Client: The target is a PemK/MazF family toxin from a type II toxin-antitoxin system: MEINSFDIVLCEFYFSNLNQSKKRPVLVFKNNLPFDDFIAIPISSKIEKMSNDEILIELKNFENGSIPVKSKLILRKTFVVSKSSVIKKYGTVKEDFFKYTKKQFCKYFEC

The starting antibody Fv is: VH: QVQLVQSGAEVKKPGASVKVSCKASGYTFSNHFVHWVRQAPGQGLEWMGYIFQVLGIAKYNEKFKGKATMTSDTSASTAYMELSSLRSDDTAVYYCARPEGMLGSFAYWGQGTTVTVSS VL: DIVMTQSPSTLSASVGDRVTITCKASQSIDDEVAWYQQKPGKAPKLLISDDLELESGVPSRFSGSGSGTEFTLTISSLQPDDFATYFCQQVYSFPLTFGQGTKLEIK

Computed backbone of the complex, before any changes:
Amino acid sequence: MEINSFDIVLCEFYFSNLNQSKKRPVLVFKNNLPFDDFIAIPISSKIEKMSNDEILIELKNFENGSIPVKSKLILRKTFVVSKSSVIKKYGTVKEDFFKYTKKQFCKYFEC
Amino acid sequence: QVQLVQSGAEVKKPGASVKVSCKASGYTFSNHFVHWVRQAPGQGLEWMGYIFQVLGIAKYNEKFKGKATMTSDTSASTAYMELSSLRSDDTAVYYCARPEGMLGSFAYWGQGTTVTVSS
Amino acid sequence: DIVMTQSPSTLSASVGDRVTITCKASQSIDDEVAWYQQKPGKAPKLLISDDLELESGVPSRFSGSGSGTEFTLTISSLQPDDFATYFCQQVYSFPLTFGQGTKLEIK
């Protein structure tokens, strides 16, 4: 499965101390890291309270595909994940939404 | 196995500088944040800042801007923190730490480097 | 800056006791708290991650709970190895901040 920046993908993560897995949708923020890794911004459907480092994502923000409910990107929880963790591609966000996300990321993290 | 090994203890005079190293192994160094945390004698923990080399970003706690400089050397898988214009109240144990993500809890810690500033 | 205030500062208890340590945030931080154990001369050890998940290798007698501004670390049956200082940490916003610590003394 080809993974590109702008993609929304579902990742599966295993917790060694729980012997269980969790699935979490993420935005592919930066591809082309060593060892088939990418920088991911996690997505949550818990949008009742929003903070400055969170961005709403909804159907209108997608170029292709969708997510089932209005959700949020949590910039403060950005992390590195292996492409081998990806189990499904939900779609791709519009370029202007991705540019907005990058701007907010750099505002929060001062890049 | 993720491991962070710091440089040894330092004794310095006021006005000097010190550079603490943190050598990483067991993971891809450039893909993860390195944070620095200090602990003054008998005191709590204080976050100093982070560096994330793959994106070229760093963030300092305002308290330590001008005091601390964080750098890294990817080829040596090593993070550095330099403290300048040392004062006696800079005496502390300095830790490097790595979270799983950018923000988050620190799953991995170096053993700490004691810096003592005395006249 | 978000201030994290721990209570009590010192706690004395016997092996087998159930103990709780409380941490209060100066503003809502949802569930974005972590808990650490620190023994003298050692680096802190992560017990509970910022999503209230128990870290690998940490005994199941440790648990974290809370949301908003009040959080607790619970040790359901105190063991001799649990003698240490405990810290909470908010991971909601920069600068990251820690509670001042709770020293757990075993009688």

How does it sit?

Consultant: All structures and outcomes here are computed predictions, unconfirmed by experiment. Numbering runs sequentially along each chain; binder residues carry VH or VL, and the rest are the target's.

In CDR-H2, VH Leu55 lies against Lys30, Ile39 and Phe105, VH Tyr50 meets Phe109, and VH Lys59 pairs with Glu110. VL Glu32 forms salt bridges with Arg76 and Lys77 in a target loop, while VL Asp50 also pairs with Lys77.

Client: What does VH L103Y do in the first round?

Consultant: It underperforms the starting design in silico. VH Leu103, in CDR-H3, rests against Arg76. Tyrosine yields no reliable pose, so crowding by its ring is only a guess. The start remains our template, the best design so far.

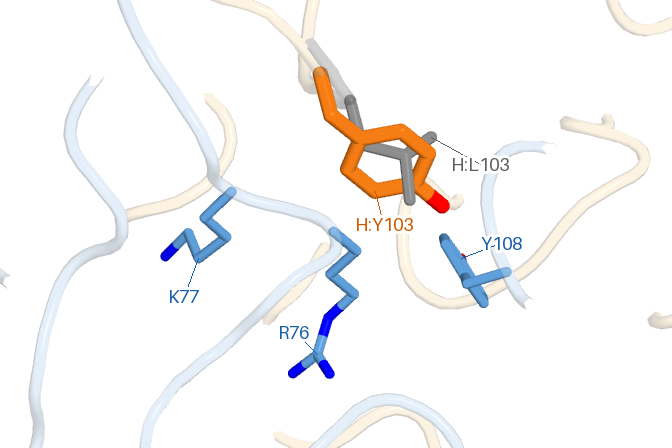
VH L103Y near target Arg76, Lys77 and Tyr108, with the old side chain gray, the new one orange and target residues blue. Dashes in these pictures mark polar contacts in a single prediction; only those that persist from model to model count as bonds in the text.

Client: And next door, VH M102D?

Consultant: This also underperforms the template. VH Met102 has no consistent target contact, and the aspartate variant cannot be placed with confidence, so contacts leave the loss unexplained.

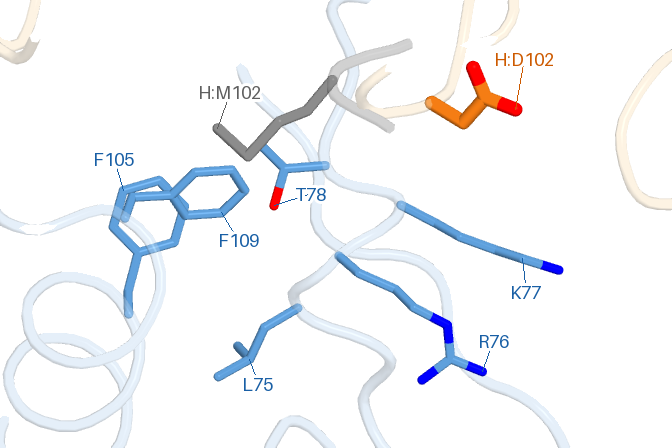
VH M102D with target Arg76, Lys77, Thr78, Phe105 and Phe109.

Client: What about VL S93K in CDR-L3?

Consultant: It roughly ties with the template and is not kept. Serine and lysine both merely graze Tyr108, so the added charge apparently finds no partner.

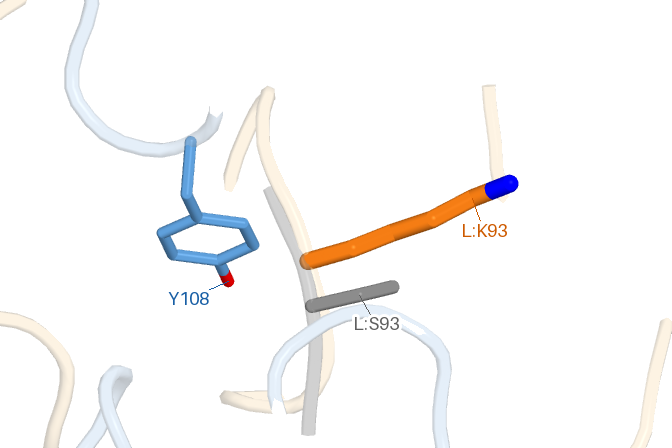
VL S93K beside target Tyr108.

Client: How does VH I57R fare in CDR-H2?

Consultant: In silico, it underperforms. The isoleucine nestles against Phe109 and Cys111, whereas arginine leaves the pose uncertain. A long, charged side chain probably suits that nonpolar patch poorly.

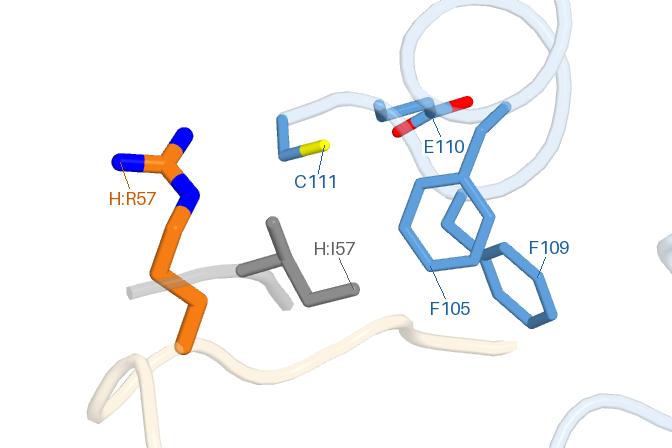
VH I57R with target Phe105, Phe109, Glu110 and Cys111.

Client: And VL Y92R in CDR-L3?

Consultant: That mutation outperforms the template and is carried forward. Tyrosine leans on Ser51 and Arg76; arginine still lies along Arg76 and hydrogen-bonds to Ser51. VH Tyr50 gains a hydrogen bond to the Phe109 backbone, while VL Glu32 settles against Arg76 and Lys77 but loses its salt bridge to the latter. The new contacts may outweigh the cost of bringing two arginines together.

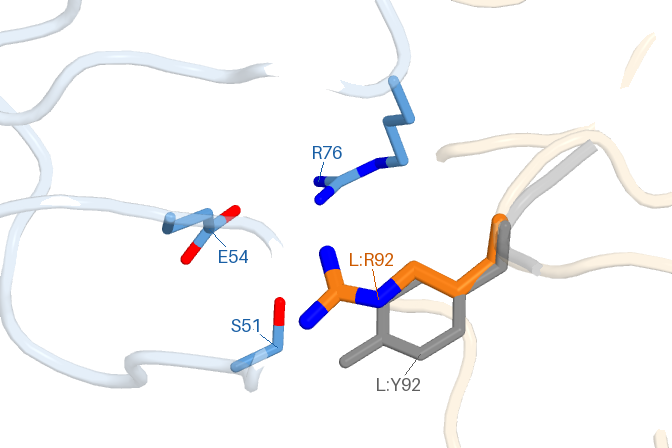
VL Y92R with target Ser51, Glu54 and Arg76.

Client: What comes of VH L103Q?

Consultant: It outperforms in silico, giving a new template. Leucine here touches Arg76 and Phe109; glutamine touches Arg76 and Tyr108, hydrogen-bonding to the latter. Neighboring VH Met102 leaves Lys77, meets Phe105 and Phe109, and bonds backbone to backbone with Thr78, although VH Phe33 and VH Ile57 lose Phe109. A flexible, polar side chain seems to seat this loop better than leucine or tyrosine.

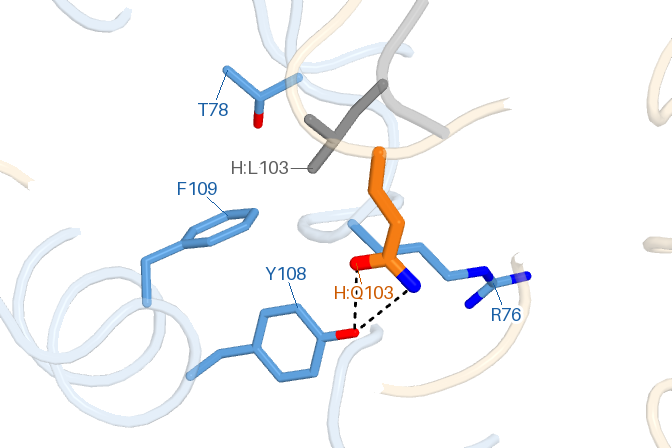
VH L103Q with target Arg76, Thr78, Tyr108 and Phe109.

Client: What happens with VH M102P?

Consultant: The result is about level, so methionine stays. Proline, which has no backbone NH to donate, gives up the Thr78 bond and methionine's packing for contact with Phe79. The pose shifts and VH Gln103 loses Arg76 and Tyr108, but VH Phe33 and VH Ile57 regain Phe109, perhaps compensating.

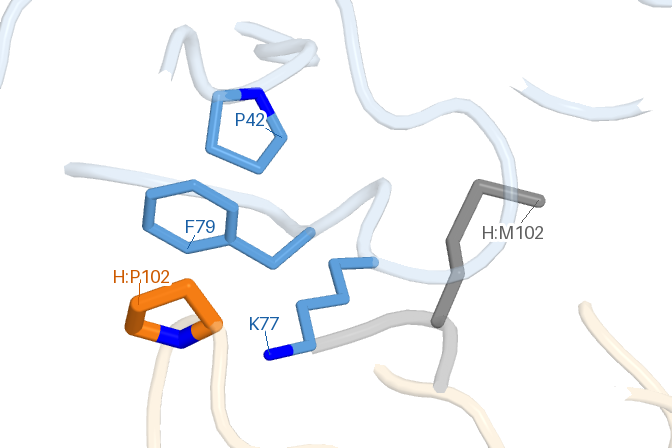
VH M102P with target Pro42, Lys77 and Phe79, the old binder overlaid on the new pose.

Client: And VH G101A, in the same loop?

Consultant: It outperforms the template by a wide margin and is adopted. Glycine only brushes Thr78 and Phe79, whereas alanine rests on Lys77. The VH Gln103 backbone also gains hydrogen bonds to Lys77 and the Arg76 backbone. Alanine restricts backbone freedom, so it may hold CDR-H3 in a shape that matches the target loop.

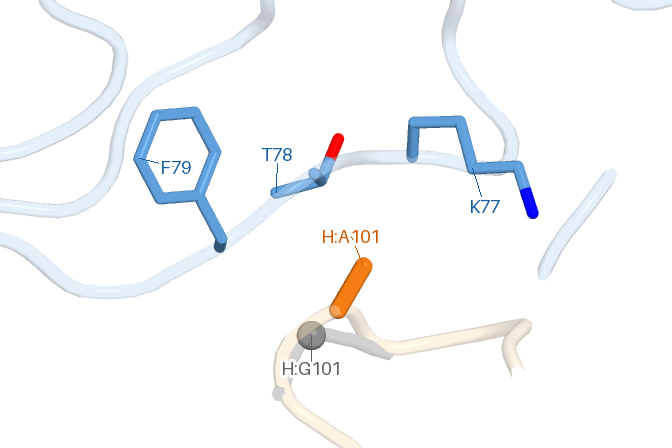
VH G101A with target Lys77, Thr78 and Phe79.

Client: What does the reversion VL R92Y show?

Consultant: It underperforms heavily in silico. In this template, arginine forms a salt bridge with Asp53 besides contacting Ser51 and Arg76. Tyrosine retains only a Ser51 hydrogen bond, suggesting that this bond alone is insufficient.

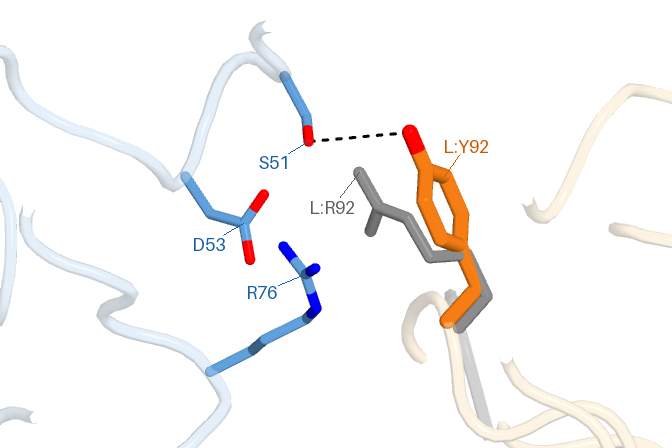
VL R92Y with target Ser51, Asp53 and Arg76.

Client: And VH M102P on the current template?

Consultant: This time it greatly underperforms. Proline again trades Thr78, Phe105 and Phe109 for Phe79, and VH Gln103 loses its backbone bond to Lys77. No compensating contacts appear elsewhere, which may be why a mutation tolerated earlier is costly alongside VH Ala101.

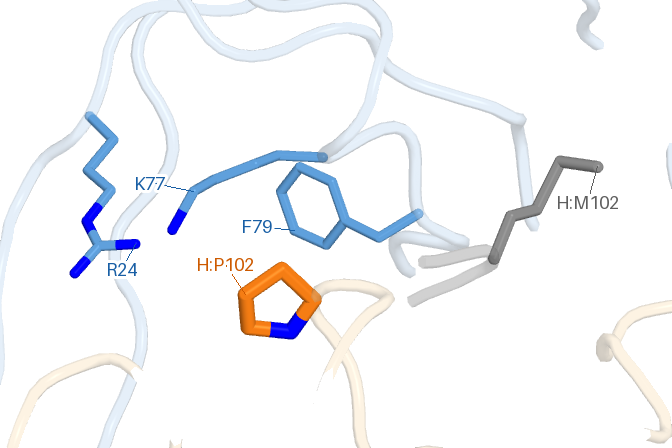
VH M102P with target Arg24, Lys77 and Phe79, the old binder overlaid on the new pose.

Client: How about VL D30G in CDR-L1?

Consultant: Glycine underperforms by a large margin. The aspartate forms a salt bridge with Lys49, and glycine makes no lasting contact. Losing that charge pair is the likely cause, possibly along with a looser loop.

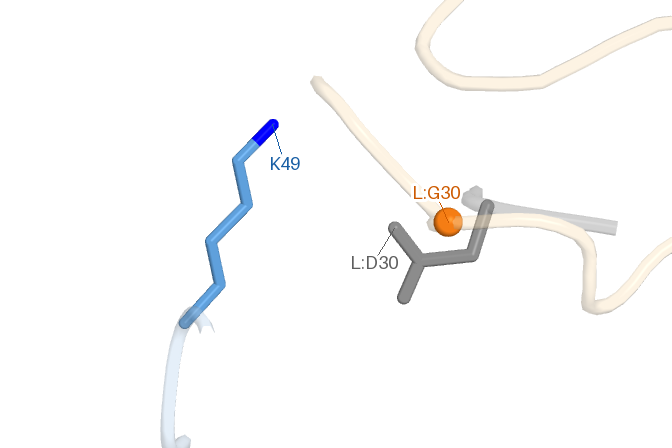
VL D30G beside target Lys49.

Client: And VL L54Q in CDR-L2?

Consultant: It performs on a par with the template, which stays. The VL Leu54 backbone bonds to Asn17 in the starting design, but by this round neither leucine nor glutamine steadily engages the target.

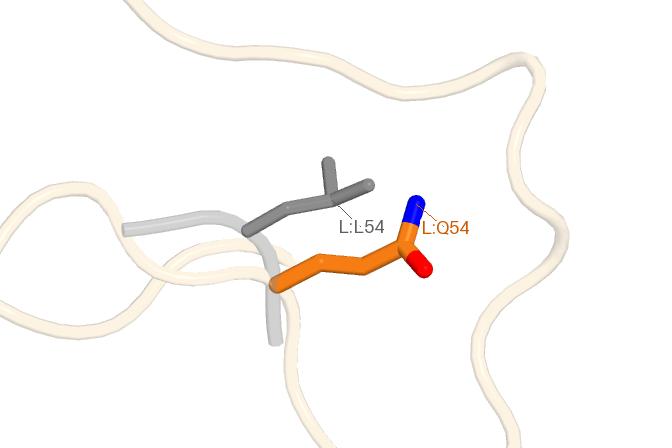
VL L54Q, with no target residue near enough to draw.

Client: What does VH L55Y do?

Consultant: In silico, it underperforms severely. Tyrosine keeps Lys30 and Phe105 but exchanges Ile39 for Phe29, while VH Val54 picks up Lys30. Leucine's smaller, branched shape probably fits this junction of strands and helix better than a flat ring.

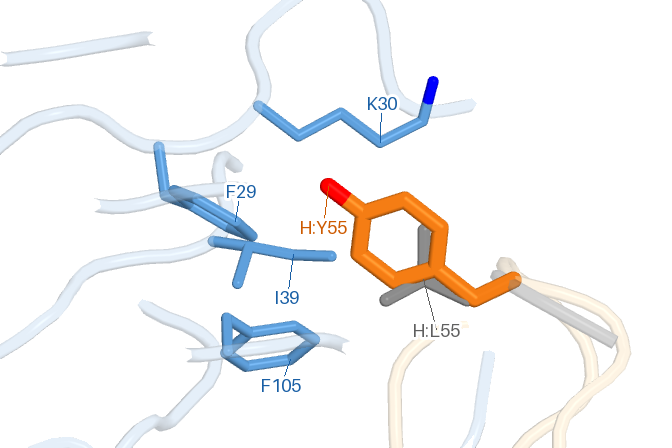
VH L55Y with target Phe29, Lys30, Ile39 and Phe105.

Client: And VH M102F?

Consultant: That strongly underperforms the template. The pose moves, and phenylalanine leaves methionine's partners for Phe13, Phe15, Arg24, Pro42 and Phe79. VH Ala101 loses Lys77, VH Gln103 loses its backbone bond to Arg76, and VL Glu32 approaches the similarly charged Glu54. The new packing apparently cannot repay the disruption.

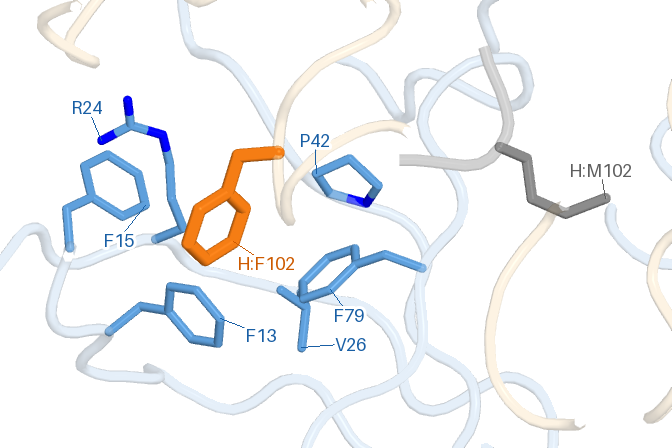
VH M102F with target Phe13, Phe15, Arg24, Pro42 and Phe79, the old binder overlaid on the new pose.

Client: How does VL R92L compare?

Consultant: Leucine underperforms, so arginine remains. It preserves the Arg76 packing and adds a backbone hydrogen bond to Tyr108, but forfeits Ser51 and Asp53. Together with the tyrosine result, this suggests the site rewards a long, positive hydrogen-bond donor.

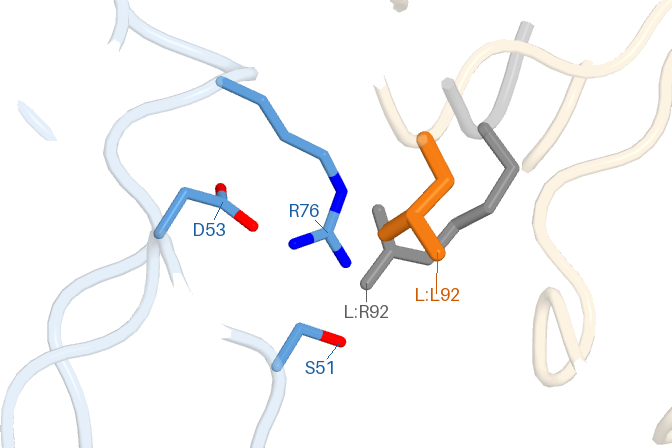
VL R92L with target Ser51, Asp53 and Arg76.

Client: What about VL E32D in CDR-L1?

Consultant: It underperforms sharply in silico. Both acids form salt bridges with Arg76 and Lys77, so the contacts do not explain the drop. Aspartate is one methylene shorter and might reach them with poorer geometry.

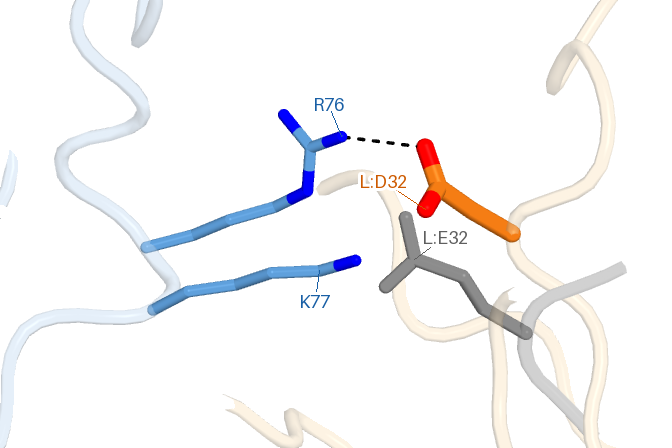
VL E32D with target Arg76 and Lys77.

Client: Which design is best overall?

Consultant: The one carrying VL Y92R + VH L103Q + VH G101A, which far outperforms the start in silico and has a confidently predicted interface.

Its sequence is: VH: QVQLVQSGAEVKKPGASVKVSCKASGYTFSNHFVHWVRQAPGQGLEWMGYIFQVLGIAKYNEKFKGKATMTSDTSASTAYMELSSLRSDDTAVYYCARPEAMQGSFAYWGQGTTVTVSS VL: DIVMTQSPSTLSASVGDRVTITCKASQSIDDEVAWYQQKPGKAPKLLISDDLELESGVPSRFSGSGSGTEFTLTISSLQPDDFATYFCQQVRSFPLTFGQGTKLEIK

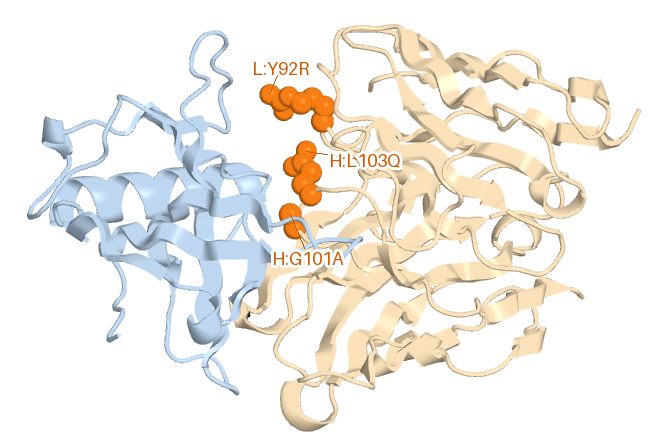
The final complex, with the target pale blue, the binder pale orange and side chains that differ from the start as orange spheres.

Client: So what does this target want from a binder?

Consultant: The predictions favor a CDR-H3 that makes backbone hydrogen bonds along Arg76 to Thr78, with small VH Ala101 against Lys77, flexible, nonpolar VH Met102 against helical Phe105 and Phe109, and polar VH Gln103 bonding to Tyr108. Alongside, they favor branched, nonpolar VH Leu55 and VH Ile57.

From VL, they favor matched charges: Asp30 for target Lys49, Glu32 for target Arg76 and Lys77, and Arg92 for target Asp53. VH Tyr50, VH Lys59, VL Asp50 and VL Phe94 also make contacts, though no round tests them.

They argue against aromatic replacements at VH 55, 102 and 103, arginine at VH 57, aspartate at VH 102, and removing or shortening the CDR-L1 acids as tried here. Proline at VH 102 is disfavored once VH Ala101 is present, so judge each mutation on the template it will join.